# A nanobody against a Spongiibacter oxidase-domain protein

The surface this nanobody covers is a helix, neighbouring strands and their flanking loops. It belongs to a Spongiibacter protein containing a pyridoxine 5'-phosphate oxidase dimerisation C-terminal domain. However plausible they look, all structures and binding effects here are computed, not measured.

Target sequence: MYSILSRAKVKHLWSGRLGEESTMGHTARQKTGRTAMIAQHDKPLQALREHYQQAMTEGDAAAKTCTLATVENGELSLRTLVLRELAERGPVIFINDSSPKWRALMTGGHSELLLFWPSQMRQYRLRGAWQLLEEDEMRRHWQHKPDGSKWLDHYYAQCQPQSSELADEDDLAAGIDDLRRAHTADDIPFSPNARGLRLQVDWLEHWSASPDGLHRRYRYQRDRAGQWRHQCLVP

Starting nanobody: QVQLQESGGGLVQAGGSLRLSCAASGNTSSIQFSGWYRQAPGKEREFVAGIVETIGFYADSVKGRFTISRDNAKNTVYLQMNSLKPEDTAVYYCAARLLTETAPYWGQGTQVTVSS

Here is the predicted structure of the unmutated complex.
């Protein structure tokens, strides 16, 4: 039985089916399920972070990435990016400032960040304002970047902009090899052109699959007073 | 809230130069992006140049001819337009976007006319 997706069904499912033998069991299951749904609707970003932590704990590789949609010259463009952080202050991504998506975000064009975690069959869609990270925070994230990504950032800065055309597909590997050979220090130096951006989320949709096939979809919008309002949507 | 006032438009011959200014007032410390857009008659408004911190970026059509800069002491953004062409004729609008907002604030616009 799959009653996760309605308030009554979710409470019933979360408590299990054994509650028919006890009024205390029914009350406890109903109260626990209702409290979880109220907490989700009151604090949707906290719920997002808790679901993210669950995906990471379960080893969901999709939790390490996200999909960013931008509008560039009137056209939609999507790509997968590394999700560098999803904490209280909002999700963090890095974008090279030579890329078209940098201009799209900085000029205030429409954008959306999508998170999908197959381990939970759960999706989030996020919108809001993008803010630049301070340099010290960017440097801390740099320390954890894979070396290959660090060399790509330098290639973008010194050789060719991101998304530009390669005349020969071997030029990328050759250019990176040249950069490596010219480099003599132990650490790959920080590239300030790899810009960290944090999303100040003020709109999100939460979609989740249910065993009963009646998927749940909620939309949340933050009002001017900072309060979250929600809508239940037909999936 | 931010108010923006453009100045420096006018009539210039092809090959000439103009410098546009955009003075910002109000909550100027929160400005993350400043930029210039233009709109020719019968066309949609298009991006010309933008600046974030010290980094300027440009539409392909003006790259190498236009330069954006900022004077933080005066809360003013400049667009130096060199080697002007008749196709640069448009109303030029200043825009600014604040840290916490997705939509930009706009000035009223200044006319630039480039005669052949």
């Amino acid at each position: 039985m799959y009653s996760i997706l309605s308030r009554a069904k979710v409470k019933h499912l979360w408590s299990g089916r054994l509650g028919e033998e006890s009024t205390m069991g029914h009350t406890a299951r109903q109260k626990t399920g209702r409290t979880a749904m109220i907490a989700q609707h009151d604090k949707p970003l906290q719920a997002l972070r808790e679901h993210y932590q669950q995906a990471m704990t379960e080893g969901d590789a999709a939790a390490k990435t996200c999909t960013l949609a931008t509008v560039e010259n009137g056209e939609l463009s999507l790509r997968t990016l590394v999700l560098r952080e999803l904490a209280e202050r909002g999700p963090v991504i890095f974008i090279n400032d030579s890329s078209p998506k940098w201009r799209a975000l900085m000029t205030g064009g429409h954008s959306e960040l999508l998170l999908f975690w197959p381990s939970q069959m759960r999706q989030y869609r996020l919108r809001g304002a993008w803010q630049l990270l301070e340099e010290d925070e960017m440097r801390r994230h740099w320390q954890h970047k894979p070396d290959g990504s660090k060399w790509l950032d330098h290639y973008y800065a010194q050789c060719q902009p991101q998304s530009s055309e390669l005349a020969d597909e071997d030029d990328l590997a050759a250019g990176i090899d040249d950069l490596r050979r010219a480099h003599t220090a132990d650490d790959i130096p920080f590239s300030p052109n790899a810009r960290g951006l944090r999303l100040q989320v003020d709109w999100l949709e939460h979609w989740s699959a249910s065993p009963d096939g009646l998927h749940r979809r909620y939309r949340y919008q933050r009002d001017r007073a900072g309060q979250w309002r929600h809508q239940c949507l037909v999936p | 809230q931010v108010q923006l006032q453009e100045s420096g438009g006018g009539l210039v011959q092809a090959g000439g130069s103009l410098r546009l200014s955009c003075a910002a007032s109000g909550n100027t410390s929160s400005i993350q992006f400043s930029g210039w857009y233009r709109q020719a008659p019968g066309k949609e408004r298009e991006f010309v140049a933008g600046i974030v911190e010290t980094i300027g970026f440009y539409a392909d059509s003006v790259k190498g001819r236009f330069t954006i800069s900022r004077d933080n002491a005066k809360n003013t953004v400049y667009l130096q337009m060199n080697s002007l062409k008749p196709e640069d004729t448009a109303v030029y609008y200043c825009a600014a976007r604040l840290l916490t907002e997705t939509a930009p604030y706009w000035g009223q616009g200044t006319q630039v006319t480039v005669s052949s």

Numbering runs sequentially along each chain, without an antibody scheme. Every mutation is in the binder, and each candidate is compared with the parent, the best design so far. The starting nanobody has no reliable predicted placement on the target.

## The CDR loops

Would T100→L, E101→L and T102→Y be considered affinity-maturing changes? No, they erode predicted affinity. CDR3 trades polar side chains for larger, greasier ones, but neither version docks reliably, so contacts cannot explain the decline.

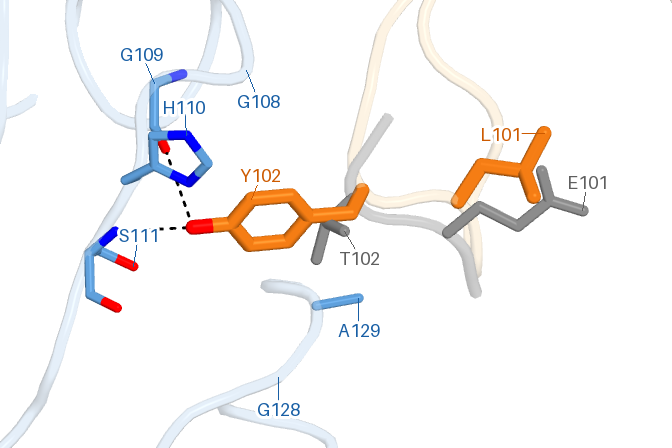
T102→Y and E101→L near target G108 to S111, G128 and A129, with old side chains gray, new ones orange and target residues blue. Only one of the repeated predictions is pictured each time, with dashes for its possible hydrogen bonds; the text counts only contacts that most of the models share.

If we introduce F57→Y and T102→S, does predicted binding go down? Yes, it drops. A CDR2 ring gains a hydroxyl and CDR3 loses a methyl, while the placement stays uncertain.

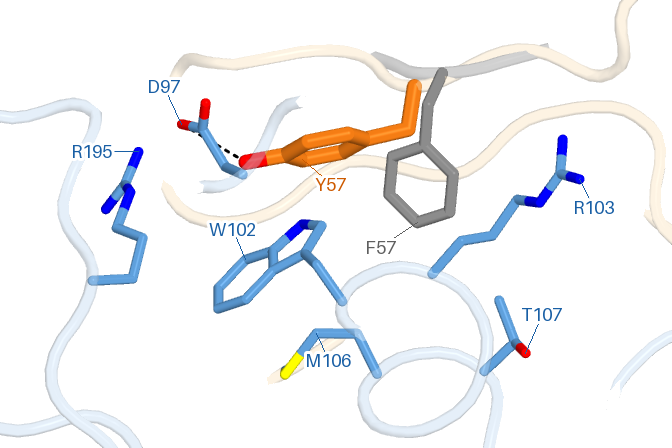
F57→Y near target W102, R103, M106 and T107.

Do F33→Q and F57→W strengthen the binder's hold? No, modelled binding gets weaker. CDR1 gives up an aromatic ring and CDR2 gets a bigger one, with no dependable interface to interpret.

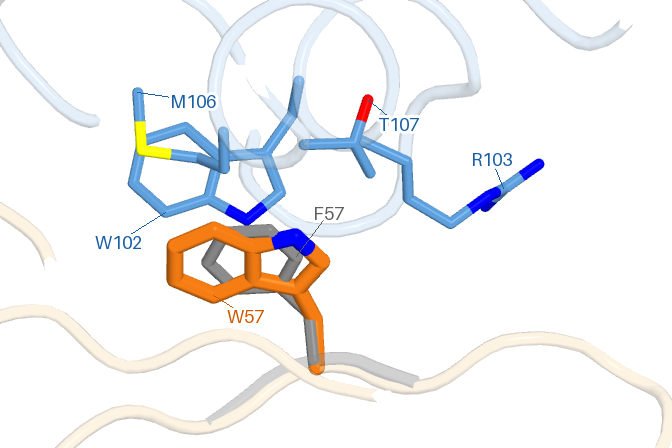
F57→W near target W102, R103, M106 and T107, with the old binder laid onto the new pose.

Would F33→R, E53→L and E101→P mature affinity? No, computed affinity falls. Adding a base and removing two acids makes the loops more positive without settling them on the target.

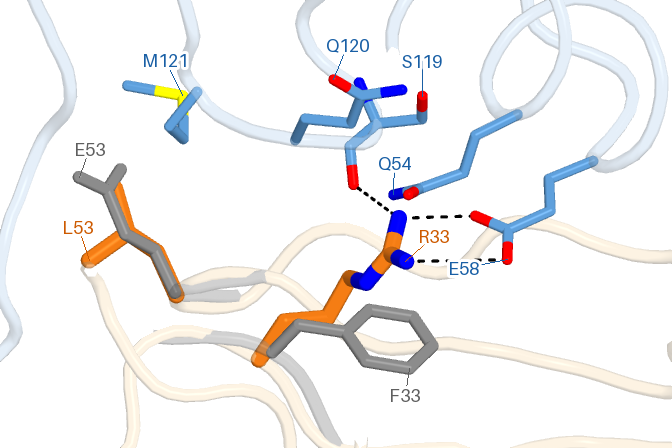
F33→R and E53→L near target Q54, E58 and S119 to M121, with the old binder laid onto the new pose.

With V52→I and F57→W, is binding expected to go down? Yes, it declines. Extra hydrophobic bulk in CDR2 leaves the docking unresolved, so the cause is unclear.

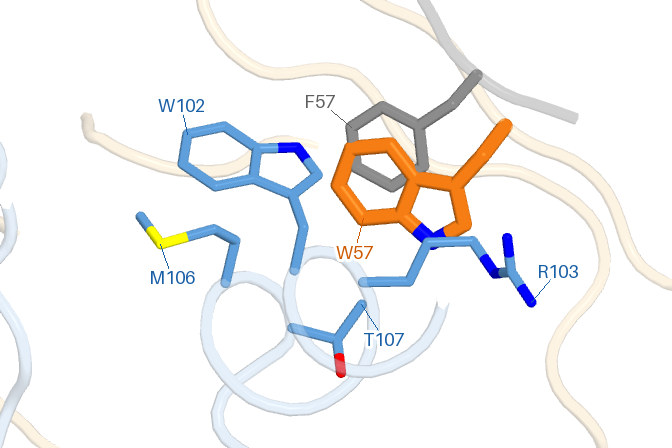
F57→W beside target W102, R103, M106 and T107.

Do G56→P and L99→N tighten the grip on the target? Yes, predicted binding strengthens greatly, and this candidate becomes the parent. A defined pose appears, with the backbone of N99 hydrogen-bonding to target Q131. P56 makes no lasting contact, though replacing flexible glycine with proline may steady CDR2. Either mutation could be responsible.

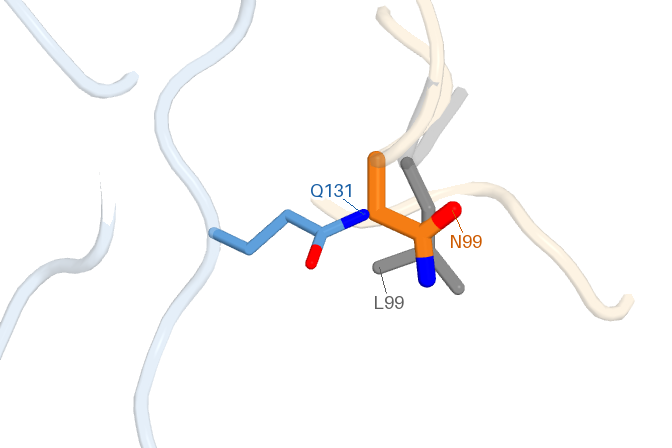
L99→N beside target Q131.

Would N99→L and T102→V count as affinity-maturing? No, they sharply erode modelled affinity. In the parent, N99 bonds to target Q131 and T102 to the backbone of target G128; now the pose dissolves. Valine matches threonine's shape but lacks its hydroxyl, a possible cause that cannot be separated from the return of leucine.

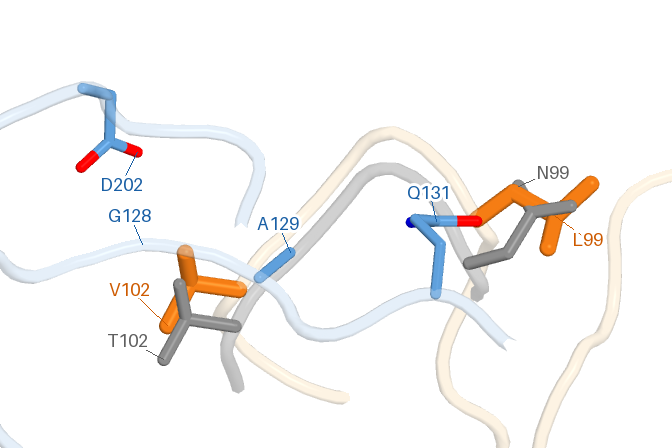
T102→V and N99→L near target G128, A129, Q131 and D202.

## CDR1 and CDR2, between helix and strand

If we make Q32→V, E53→W and I55→E, does predicted binding go down? Yes, steeply, and no clear placement survives. The parent's Q32 rests against target M106 and L132 and hydrogen-bonds to the backbone of W130 and L132, which a valine side chain cannot do. E53 lies against target L132 and forms a salt bridge with R195, which tryptophan cannot replace. I55 only grazes target D97 and R195.

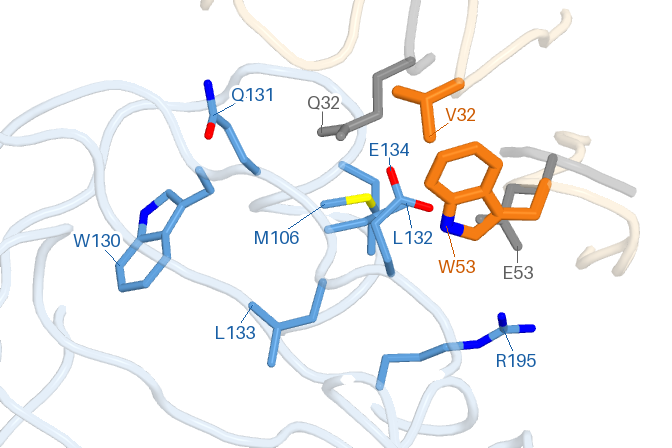
Q32→V and E53→W near target M106, W130 to E134 and R195.

Do F33→L and E53→N strengthen the hold? No, computed binding gets much weaker and the docking becomes unreliable. The candidate gives up both the ring that sits on target M106 and T107 and the charge that pairs with target R195. Either loss could matter.

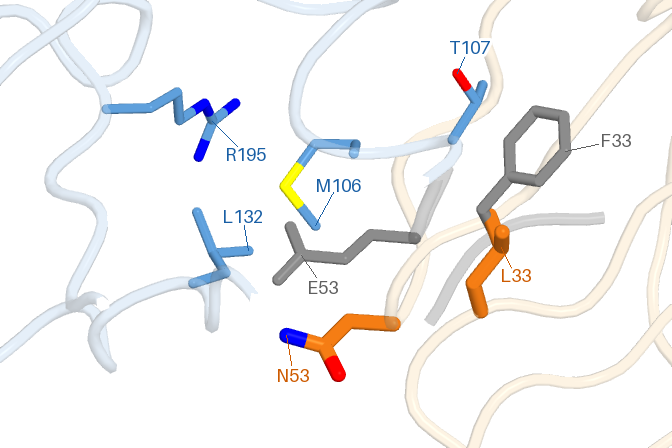
F33→L and E53→N near target M106, T107, L132 and R195.

Would F33→I and E53→R mature affinity? Yes, predicted affinity rises, and both pass into the new parent. The binder shifts, and R53 forms a salt bridge with target E134 in place of the old one with R195. It still lies against target L132 and adds hydrogen bonds to the backbone of L132 and L133. With both an acid and a base nearby, this patch can apparently accommodate either charge.

I33 keeps target M106 but loses T107. Meanwhile, framework F47 meets target R103 and T107, and I55 meets target W102, while Q32 loses M106 and its bonds to the target backbone. The gain belongs to the pair of mutations together.

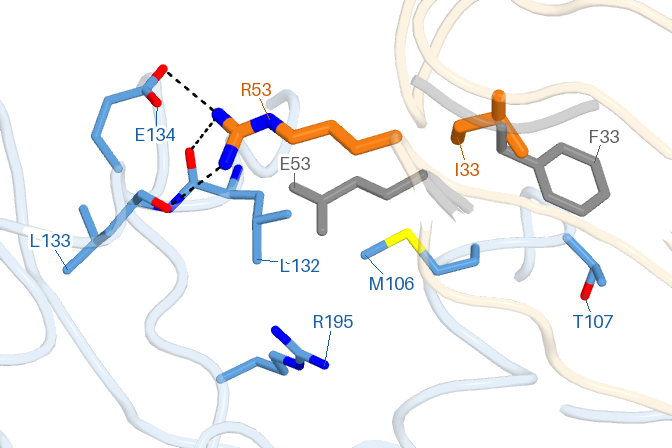
E53→R and F33→I near target M106, T107, L132 to E134 and R195.

If we introduce I33→F, N99→I and A103→S, does modelled binding go down? No, it goes up, and all three carry forward. The restored ring again spans target M106 and T107. Where N99 had come to rest on target A129, I99 packs against target Q131 and bonds to it through its own backbone. Position 103 makes no stable contact before or after.

Q32 also touches target Q131 and regains its bonds to the W130 and L132 backbone. These gains seem to outweigh the loss of I55's contact with target D97, F57's with M106, and D60's salt bridge with R103.

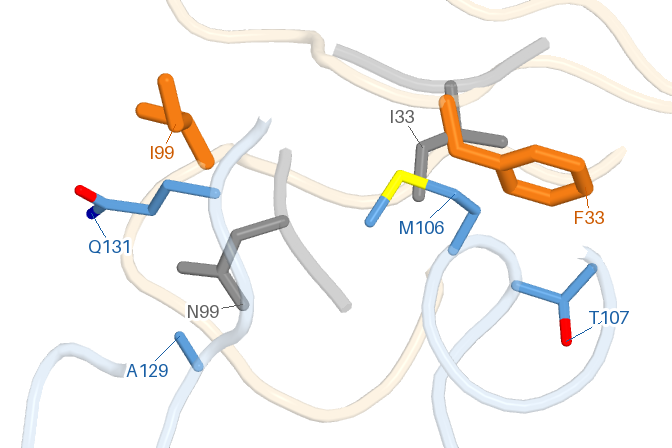
N99→I and I33→F near target M106, T107, A129 and Q131.

Do Q32→V and R53→Q improve the binder's grip? No, it is predicted to weaken greatly, leaving no trustworthy pose. Valine removes the amide that bonds to the backbone of target W130 and L132. Glutamine, shorter than arginine and neutral, cannot form the salt bridge with target E134. Neighbouring polar anchors probably fail together.

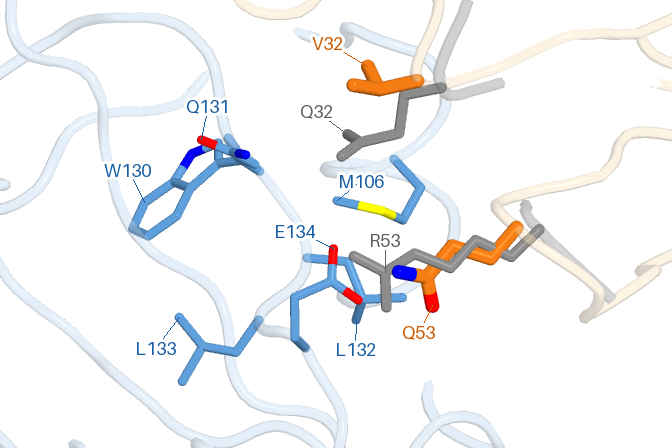
R53→Q and Q32→V near target M106 and W130 to E134.

## The helix face and the strand beside CDR3

Would F33→H and T102→S be affinity-maturing? No, computed affinity falls steeply and the placement is lost. Histidine offers target M106 and T107 a more polar ring, while serine lacks the methyl of T102, which in this parent lies against target G128 and A129. Both changes plausibly cost nonpolar packing.

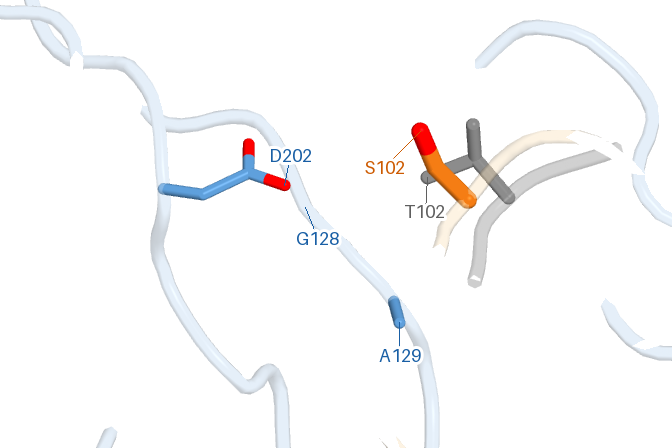
T102→S near target G128, A129 and D202.

With I55→P, T100→A and E101→D, does predicted binding go down? Yes, by a large margin, and the binder no longer docks clearly. The parent's I55 packs against target W102 and R195, and proline both shortens that side chain and constrains the loop. T100 and E101 only brush the target around A129, so I55 is a natural suspect, though a reshaped CDR3 is also possible.

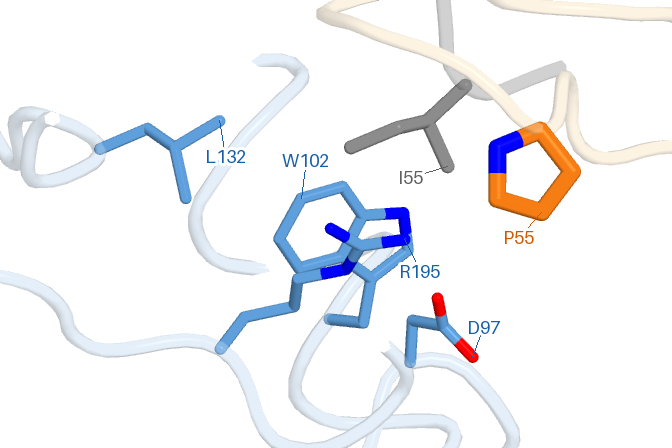
I55→P near target D97, W102, L132 and R195, with the variant laid onto the earlier design's pose.

Do I55→V and I99→F strengthen the hold? No, modelled binding gets weaker, although a pose remains. The shorter V55 loses target W102 and only skims D97 and R195. F99 still packs on target Q131, but its backbone bond moves to target Q200. A new contact between Q32 and target L132 evidently does not compensate.

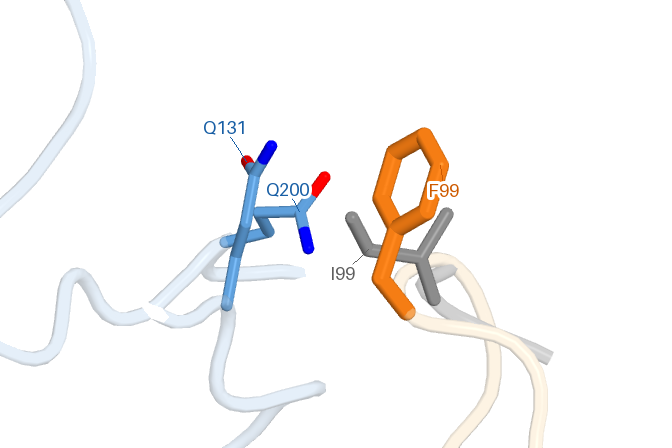
I99→F beside target Q131 and Q200.

Would Q32→M and I99→L mature affinity? No, they are expected to erode it severely. M32 packs against target M106 and Q131 but loses glutamine's bonds to the W130 and L132 backbone. L99 keeps the backbone bond to target Q131 without isoleucine's packing there. V52 newly touches target L132, yet the added nonpolar contact seems a poor substitute.

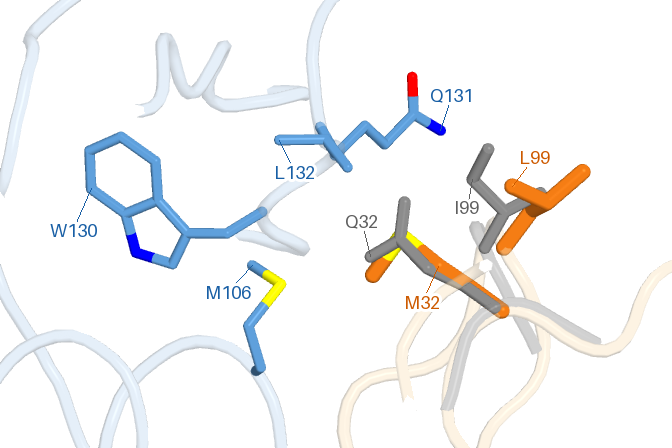
Q32→M and I99→L near target M106 and W130 to L132.

If we introduce F33→N and T100→S, does computed binding go down? Yes, it drops sharply, with no reliable pose. A small amide replaces the ring on target M106 and T107. Because T100 only grazes target A129, Q131 and Q200, the ring is the likelier loss, though it is not tested alone.

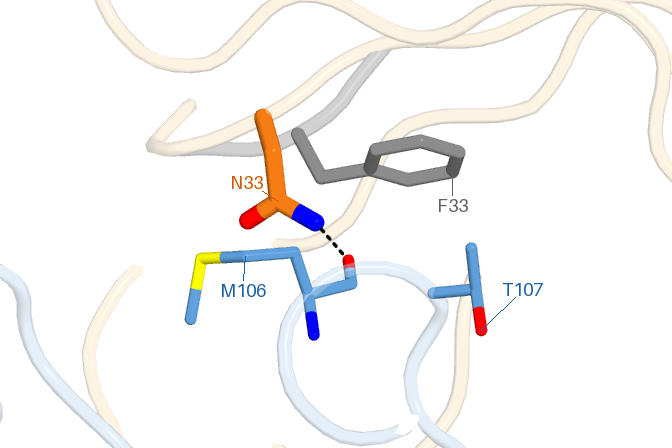
F33→N beside target M106 and T107.

## The whole interface

The best design comes from the candidate with I33→F, N99→I and A103→S. Relative to the start it carries E53→R, G56→P, L99→I and A103→S, with far better predicted binding and a confidently modelled interface.

Final nanobody: QVQLQESGGGLVQAGGSLRLSCAASGNTSSIQFSGWYRQAPGKEREFVAGIVRTIPFYADSVKGRFTISRDNAKNTVYLQMNSLKPEDTAVYYCAARLITETSPYWGQGTQVTVSS

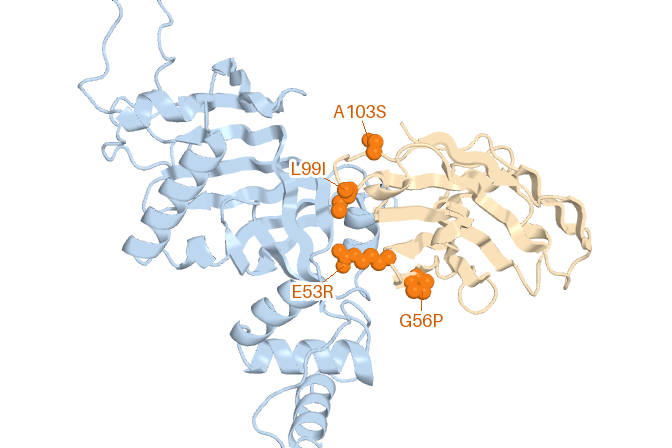
The final complex, with the target pale blue, the binder pale orange and side chains that differ from the start as orange spheres.

On the target helix, the predictions favor hydrophobic and aromatic cover. Binder F33 sits on M106 and T107, while binder F47, V52, I55 and F57 spread across W102, R103, M106 and T107.

Along the target strand and the loop after it, they favor side chains that hydrogen-bond to exposed backbone. Binder Q32 serves W130 and L132, R97 serves M106 and W130, and R53 serves L132 and L133 while pairing with E134. In CDR3, the branched I99 and T102 fit against target Q131 and G128 to A129, respectively. P56 and S103 accompany gains, but neither has a demonstrated role.

The predictions argue against nonpolar residues at binder position 32, polar ones at 33, uncharged ones at 53, shorter ones at 55 and replacements for T102. Because every candidate combines mutations, these preferences remain inferences.